# An antibody Fv against a DUF4314 domain

The target is a DUF4314 domain-containing protein from a Deltaproteobacteria bacterium. Its site consists mostly of β-strands and adjoining loops, mixing hydrophobic side chains with charged ones.

Target sequence: MIDVSLKGVRCRAAQEIPDIDGTIGAATEGTIAYELEGEGGQLVNVCWDDGTRSLVSSEEIVITDAVTWQ

Starting Fv, heavy and light variable domains: VH: QVQLVQSGAEVKKPGSSVKVSCKASGYTSTKDGQHWVRQAPGQGLEWIGWIYPKFGVTEYNEKFKGKATITADESTNTAYMELSSLRSEDTAVYYCAREGSRDDEDYWGQGTLVTVSS VL: DIQMTQSPSTLSASVGDRVTITCRSSQSITLGGTNNFLEWYQQKPGKAPKLLIYKASNLQSGVPARFSGSGSGTEFTLTISSLQPDDFATYYCFQDWGKEYTFGQGTKVEVK

Predicted complex (target, then binder):
Amino acid sequence: MIDVSLKGVRCRAAQEIPDIDGTIGAATEGTIAYELEGEGGQLVNVCWDDGTRSLVSSEEIVITDAVTWQ
Amino acid sequence: QVQLVQSGAEVKKPGSSVKVSCKASGYTSTKDGQHWVRQAPGQGLEWIGWIYPKFGVTEYNEKFKGKATITADESTNTAYMELSSLRSEDTAVYYCAREGSRDDEDYWGQGTLVTVSS
Amino acid sequence: DIQMTQSPSTLSASVGDRVTITCRSSQSITLGGTNNFLEWYQQKPGKAPKLLIYKASNLQSGVPARFSGSGSGTEFTLTISSLQPDDFATYYCFQDWGKEYTFGQGTKVEVK
Repeated sequence: MIDVSLKGVRCRAAQEIPDIDGTIGAATEGTIAYELEGEGGQLVNVCWDDGTRSLVSSEEIVITDAVTWQ
Repeated sequence: QVQLVQSGAEVKKPGSSVKVSCKASGYTSTKDGQHWVRQAPGQGLEWIGWIYPKFGVTEYNEKFKGKATITADESTNTAYMELSSLRSEDTAVYYCAREGSRDDEDYWGQGTLVTVSS
Repeated sequence: DIQMTQSPSTLSASVGDRVTITCRSSQSITLGGTNNFLEWYQQKPGKAPKLLIYKASNLQSGVPARFSGSGSGTEFTLTISSLQPDDFATYYCFQDWGKEYTFGQGTKVEVK
């Protein structure tokens, strides 16, 4: 059994995500800062490369770091 | 363009409570976090906590657990911070701010002075 | 929690000086060698803080190029290459590594 933390894992937006000045565009890259359990399932806090930070569902991102399950 | 407008200055007696509001005008993403920060006279900045209003999740600086309660009303784009059991040491300017600010004046509230004196 | 210690606490300088402020964290706030959970803020009396630098080294939009940031791990610096009259202010570092965030105690840059 492997227990994998997402903190520090690179990701990208899987779709456009609403933001104050517009939308975080699909494929925008970021780093997961931490995980939370929300009412509707797992949430991740993403620190986007442009300096913004969002709390999003795990379905709104795609992990881009290599995480190998052997 | 987003602006954060805070409620006005308050003068309070020790032992009472105060609730400071922070209203966002303009478009607001429900995924954005908001923090509260205080600054006592002549002192530095202290982070109090954050809230993500859409999900209702909060986190607090341990120093402020039991002292501060952060809430939000999505229907009015307004966040609130309530301070309980006020003491003279709670005299400070209280700021709200959006996480990941891009413009110092548009993403920080103007501050709310809370004065606690007998 | 993560403690953030700035030095110096007060700095006297003249227009045109190169100013360097350091910030030390009680643990590493860098992931992957390049992702720094460190911001720098400027605050003038009676005003809210203004973000200058995010991720230790990225200049916020509208911030003059004389400001720069560097560092990784536990030690970070803010540099003003040639101090201008508008730069006399208090500067804070800020970490957002985990769920709890911390400001440094501040560095006041004042006229010599």

Numbering runs sequentially along each chain. Binder residues are marked heavy or light, and all other residues are the target's. The structures and binding effects described here are computed predictions, with no laboratory measurement behind them.

At the start, the heavy chain covers Ile20, Leu36, Leu43 and Leu55, while the light chain lies over Lys7, Thr31 and Ala33. Heavy Glu99 and light Asp96 both form salt bridges with Arg53. Each step is compared with the reference, the best design so far.

## 1. Heavy Tyr52 to Thr, light Asn35 to Tyr

Heavy Tyr52, which hydrogen-bonds to Asn45 and rests on Leu55, becomes Thr. Light Asn35, hydrogen-bonded to Thr31, becomes Tyr. Predicted affinity is essentially unchanged, and the reference stays.

The pose shifts and both hydrogen bonds disappear. The threonine still meets Leu55, and the new tyrosine reaches Cys47. A gain at one position may offset a loss at the other.

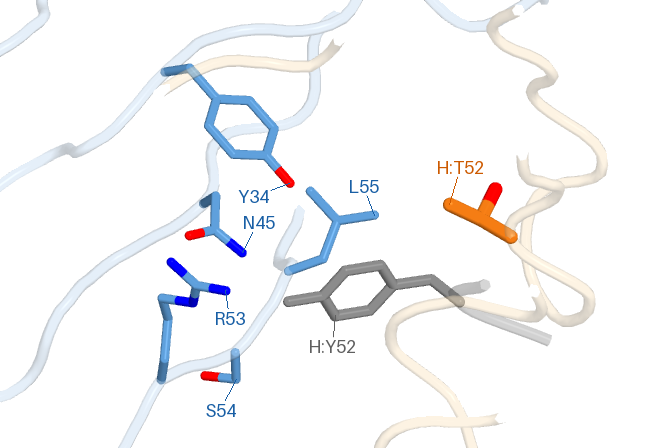
Heavy Tyr52 to Thr near Asn45 and Leu55, with the old side chain gray, the new one orange and target residues blue. In every panel, a dashed line is a polar contact in that particular model; the text follows the consensus of the predictions, so the two can differ.

## 2. Light Asn35 to Phe

Light Asn35, the hydrogen-bond partner of Thr31, now changes alone to Phe. The modelled interaction gets stronger, and this design becomes the reference.

The ring lies against both Thr31 and Cys47. Covering this largely nonpolar patch probably repays the lost hydrogen bond, since a polar group at the surface can bond to water instead.

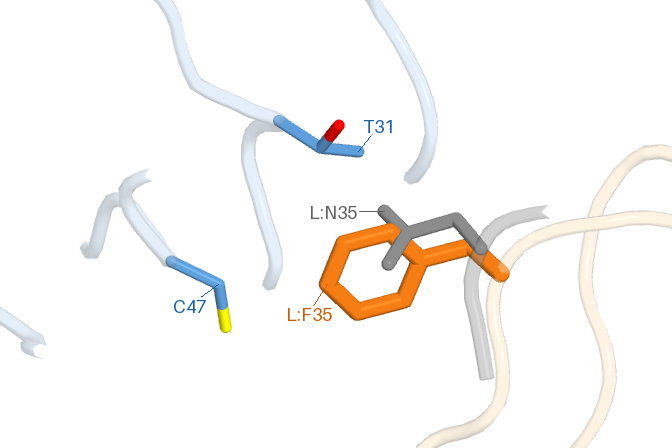
Light Asn35 to Phe, with Thr31 and Cys47.

## 3. Light Trp97 to Gly

Light Trp97, which leans on Lys7 and bonds to it through the backbone, is replaced by Gly. Expected affinity hardly moves, so the reference is retained.

Glycine only grazes Tyr34 and Arg53, while heavy Ser101 gains a backbone hydrogen bond with Arg53. The large indole appears dispensable, or else the rearrangement compensates for it.

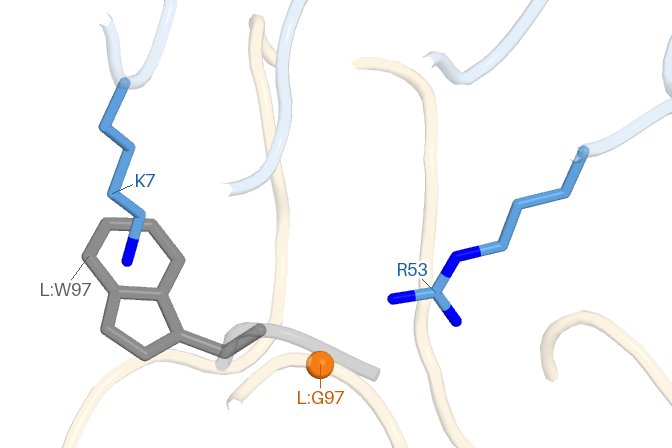
Light Trp97 to Gly, with Lys7 and Arg53.

## 4. Heavy Gly100 to Tyr, light Asp96 to Tyr

Tyrosines replace heavy Gly100, which skims Thr52 and Arg53, and light Asp96, which holds Arg53 by a salt bridge and a backbone hydrogen bond. The pair is expected to reduce affinity and is dropped.

The heavy-chain ring meets Thr52, and the light-chain ring meets Cys47 and Arg53. Losing a charge partner for the arginine is a plausible cause, although bulk in place of glycine could also strain the loop.

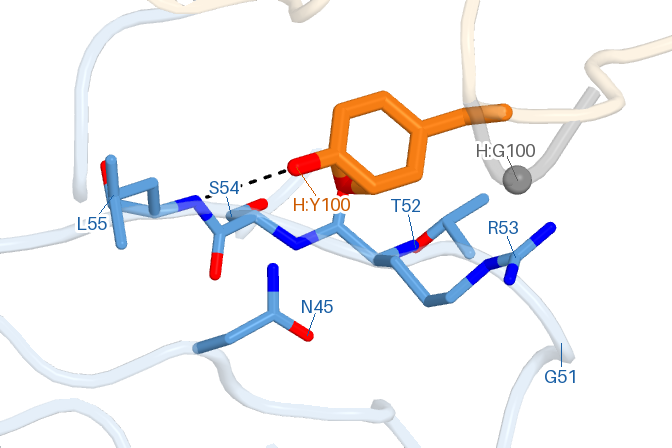
Heavy Gly100 to Tyr, with Thr52, Arg53 and neighbouring residues.

## 5. Heavy Gly33 to Tyr, light Trp97 to Leu

Heavy Gly33, with no stable target contact, becomes Tyr, and light Trp97, lying against Lys7, becomes Leu. The modelled interaction strengthens, and both substitutions enter the reference.

In a shifted pose, heavy Tyr33 hydrogen-bonds to Tyr34 and Asn45, and the leucine's backbone bonds to Arg53. Heavy Ser101 also pairs with the Arg53 backbone. The tyrosine plausibly fills unused space and satisfies polar groups, but neither substitution is tested alone.

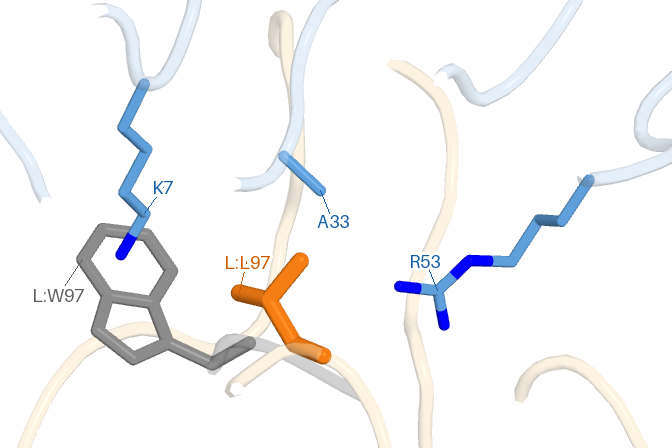
Light Trp97 to Leu, with Lys7, Ala33 and Arg53.

## 6. Heavy Lys31 to Arg, heavy Val57 to Ala

Heavy Lys31, by now only brushing Ile20, changes to Arg. Heavy Val57, seated on Leu36 and Leu43, changes to Ala. Together they are expected to enhance affinity, and both are carried forward.

The arginine forms a salt bridge with Glu60, rests on Pro18 and hydrogen-bonds to the backbones of Pro18 and Leu55. Its branched guanidinium group can serve several acceptors at once, which may explain the gain. The alanine makes only faint contact and might help by relieving crowding.

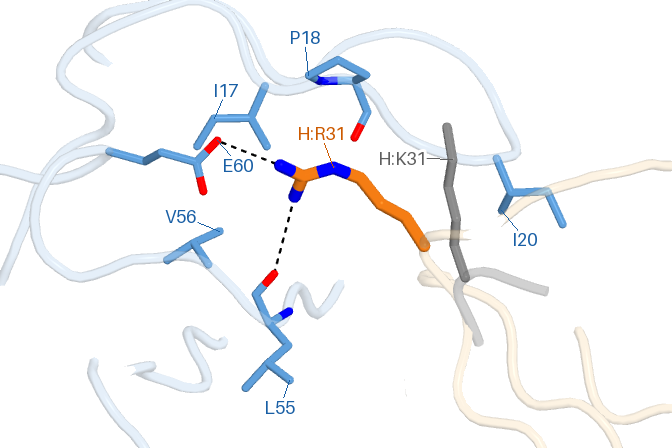
Heavy Lys31 to Arg, with Pro18, Leu55 and Glu60.

## 7. Heavy Ser29 to Tyr, heavy Ala57 to Leu

Heavy Ser29, which touches Ile20, becomes Tyr. Heavy Ala57, at the fringe of Leu36, Leu43 and Leu55, becomes Leu. The modelled interaction gets weaker, and neither is kept.

Leucine restores packing against Leu36 and Leu43, but tyrosine finds no lasting partner. The cost could lie in the lost Ile20 contact or in excess bulk at heavy position 57.

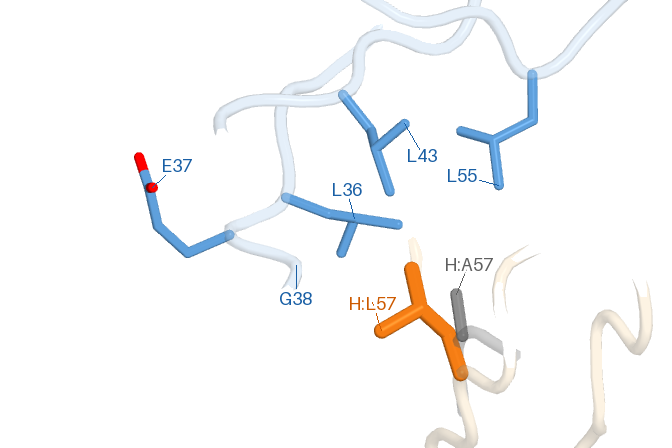
Heavy Ala57 to Leu, with Leu36, Leu43 and Leu55.

## 8. Heavy Tyr27 to Met, light Ser28 to Ala

Met replaces heavy Tyr27, which lies against Ile20, and Ala replaces light Ser28, which just reaches Lys7. Predicted affinity falls, so the reference stands.

Neither new residue holds a steady target contact. Heavy Arg31 also gives up its bonds to the Pro18 and Leu55 backbones and meets Ile20 instead. The aromatic ring may both cover Ile20 and organize its own loop, though the serine's share is unknown.

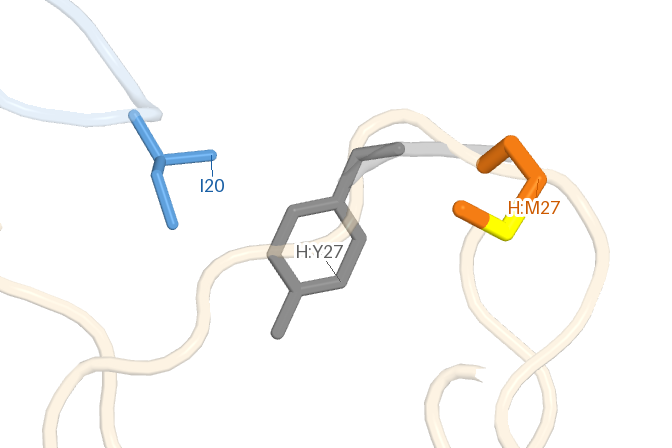
Heavy Tyr27 to Met, with Ile20.

## 9. Light Phe35 to His, light Lys99 to Met

Light Phe35, spanning Cys47 and Gly51, becomes His, and light Lys99, beside Tyr34, becomes Met. These substitutions are expected to reduce affinity and are set aside.

Methionine keeps the Tyr34 contact, while histidine keeps Cys47 but leaves Gly51. The smaller ring may cover this patch less well, but the two effects cannot be separated.

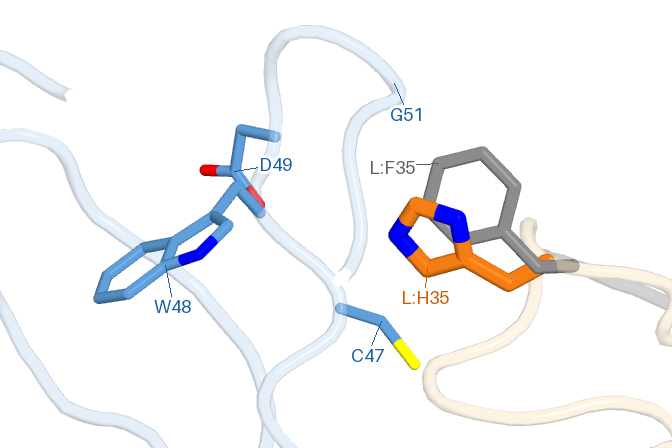
Light Phe35 to His, with Cys47 and Gly51.

## 10. Light Ser28 to Gly, light Phe35 to Arg

Light Ser28, in marginal contact with Lys7, changes to Gly. Light Phe35, over Cys47 and Gly51, changes to Arg. The modelled interaction is about as strong as before, and the reference is unchanged.

Glycine remains marginal. Arginine lies along Cys47 and hydrogen-bonds to the backbones of Trp48 and Thr52, which may make up for the missing ring.

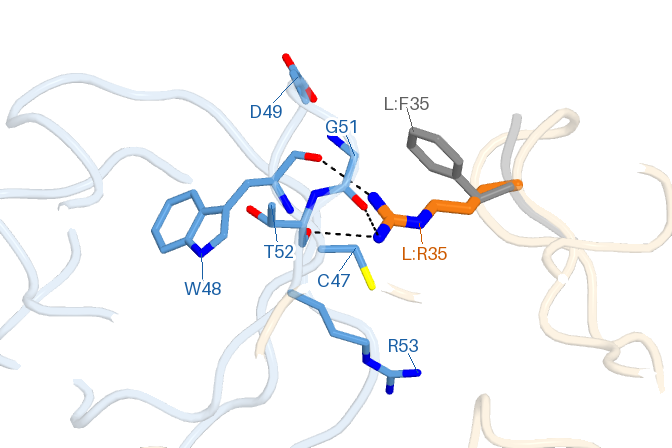
Light Phe35 to Arg, with Cys47, Trp48 and Thr52.

## 11. Light Lys99 to Ser

Light Lys99, resting on Tyr34, is shortened to Ser. No clear change in affinity is predicted, and the lysine stays.

Serine also contacts Tyr34. In this reference, the lysine's length and charge seem to add little.

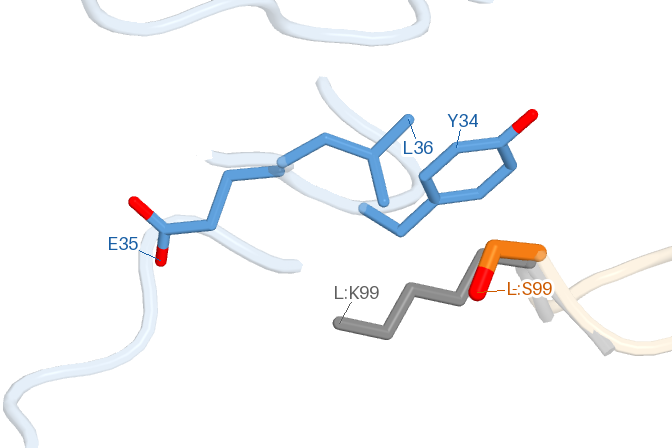
Light Lys99 to Ser, with Tyr34, Glu35 and Leu36.

## 12. Light Leu31 to Phe, light Leu97 to Asn

Light Leu31, which covers Thr31, Ile32 and Ala33, becomes Phe. Light Leu97, whose backbone bonds to Arg53, becomes Asn. The combination is expected to enhance affinity and becomes the reference.

Phenylalanine keeps the leucine's contacts and extends to Lys7 and Cys47, while asparagine settles against Tyr34. Elsewhere, heavy Val2 and heavy Tyr27 add contacts around Ile20, and heavy Tyr33 loses its bond to Tyr34. Broader coverage by the flat ring is a likely contributor.

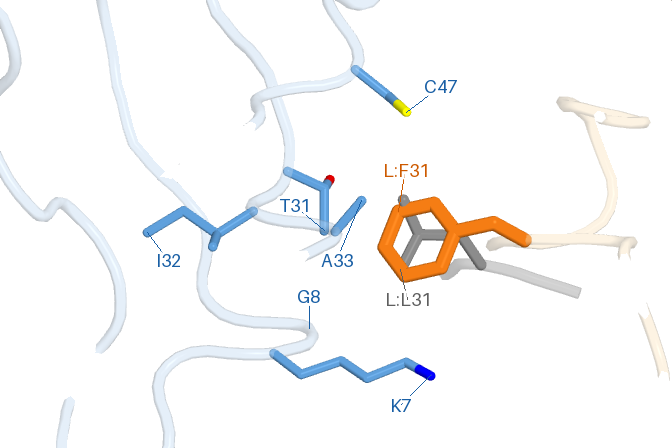
Light Leu31 to Phe, with Lys7, Thr31, Ile32, Ala33 and Cys47.

## 13. Heavy Tyr52 to His

Heavy Tyr52, lying on Leu55, changes alone to His. The modelled interaction weakens, so tyrosine is retained.

Histidine still touches Leu55, while heavy Arg98 loses contact with Ile20. Imidazole may be a poorer partner for leucine, but the contacts do not clearly explain the loss. Threonine had no net predicted cost in step 1, albeit in another background and with a second substitution.

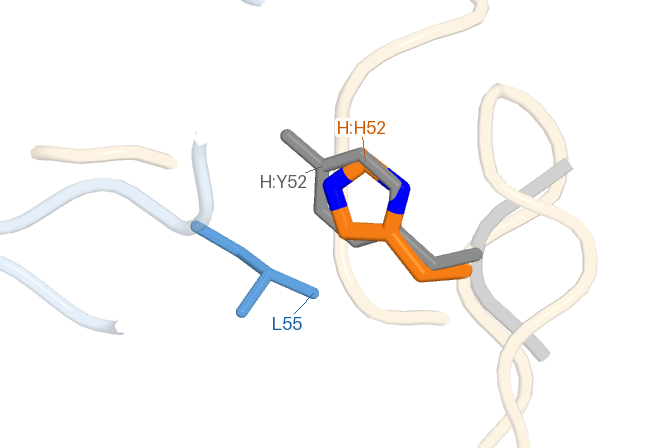
Heavy Tyr52 to His, with Leu55.

## 14. Heavy Ser101 to Pro, heavy Asp103 to Asn

Heavy Ser101, which hydrogen-bonds to Asp19, Asp21 and the Arg53 backbone, becomes Pro. Heavy Asp103, salt-bridged to Arg53, becomes Asn. The modelled interaction gets much weaker, and both are discarded.

Proline sits against Asp19 and Ile20 and keeps the Arg53 backbone bond. With neither a backbone NH nor a hydroxyl, it cannot donate hydrogen bonds to the aspartates, probably a serious cost. Asparagine reduces the salt bridge to a hydrogen bond.

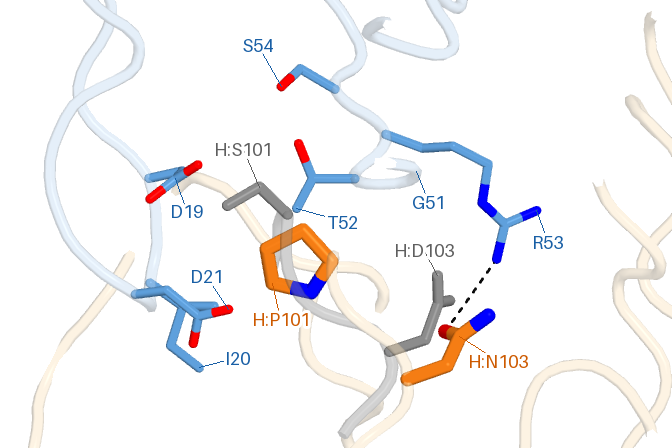
Heavy Ser101 to Pro and heavy Asp103 to Asn, with Asp19, Asp21 and Arg53.

## 15. Heavy Asp103 to Asn, light Asn97 to Leu

Heavy Asp103, paired with Arg53, again becomes Asn, and light Asn97, against Tyr34, returns to Leu. Expected affinity stays about level, and the reference holds.

Heavy Asn103 has no steady contact, and heavy Glu99 also loses its salt bridge, while the leucine's backbone bonds to Arg53. Unless these effects cancel, the result points to proline as the main liability in step 14 and phenylalanine as the main asset in step 12.

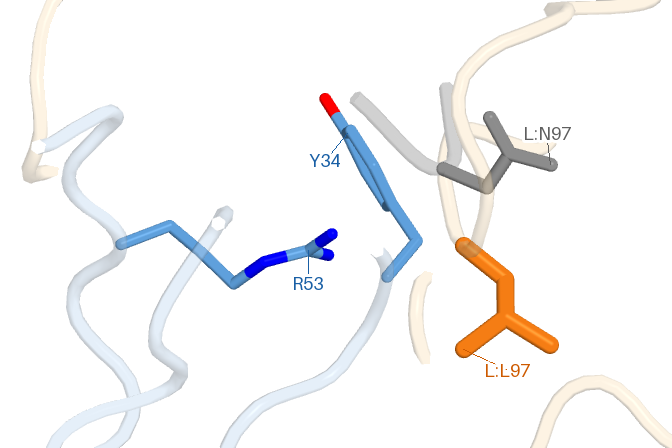
Light Asn97 to Leu, with Tyr34 and Arg53.

## 16. Heavy Ser29 to Asp, light Lys99 to Ser

Heavy Ser29, now without a stable contact, becomes Asp. Light Lys99, now against Leu36, becomes Ser. The pair is expected to reduce affinity and is not adopted.

Aspartate hovers near Pro18, Asp19 and Ile20, and serine only grazes Tyr34. Added negative charge beside an acidic stretch is a plausible cause, since the serine was tolerated in step 11. Here, however, it also forfeits the Leu36 contact.

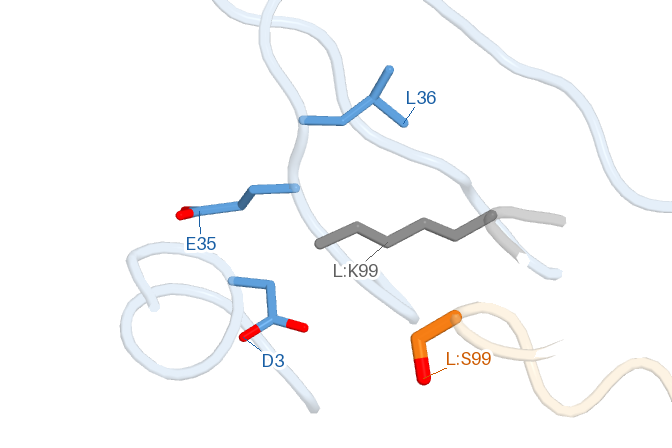
Light Lys99 to Ser, with Glu35 and Leu36.

## What the predictions favor

The best design is the one from step 12: VH: QVQLVQSGAEVKKPGSSVKVSCKASGYTSTRDYQHWVRQAPGQGLEWIGWIYPKFGATEYNEKFKGKATITADESTNTAYMELSSLRSEDTAVYYCAREGSRDDEDYWGQGTLVTVSS VL: DIQMTQSPSTLSASVGDRVTITCRSSQSITFGGTFNFLEWYQQKPGKAPKLLIYKASNLQSGVPARFSGSGSGTEFTLTISSLQPDDFATYYCFQDNGKEYTFGQGTKVEVK

It differs from the start by heavy Arg31, Tyr33 and Ala57 and light Phe31, Phe35 and Asn97. Its interface is confidently modelled, and its predicted interaction is much stronger than that of the starting Fv.

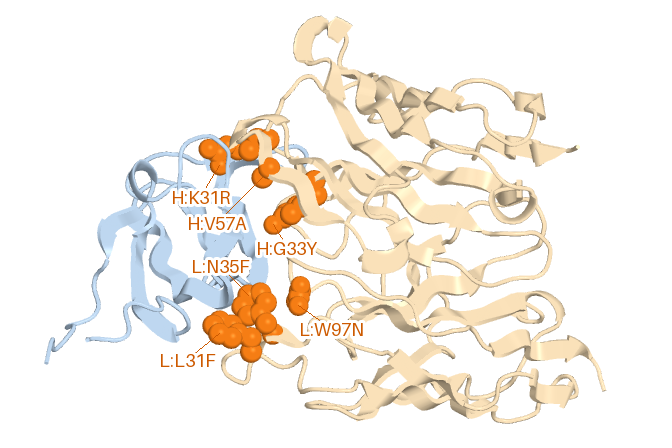
The final complex, with the target pale blue, the binder pale orange and side chains that differ from the start as orange spheres.

The predictions favor broad side chains over the Thr31 and Cys47 patch, with Phe at light 31 and light 35, where Arg may also serve. They favor Tyr at heavy 27 against Ile20, at heavy 33 against Asn45 and at heavy 52 against Leu55. Heavy Trp50 and heavy Phe55 cover Leu36 and Leu43 but were never varied.

The polar anchors are Arg at heavy 31, reaching Glu60 and the target backbone, and Ser at heavy 101, donating hydrogen bonds to Asp19 and Asp21. Arg53 is met by acidic residues, including light Asp96, although not all of them appear necessary. Light 97 accepts varied side chains.

The predictions argue against His at heavy 52 and, from paired substitutions, strongly against Pro at heavy 101. More tentatively, they disfavor Asp or Tyr at heavy 29, Leu at heavy 57, His at light 35, losing the ring at heavy 27, and Tyr at heavy 100 or light 96.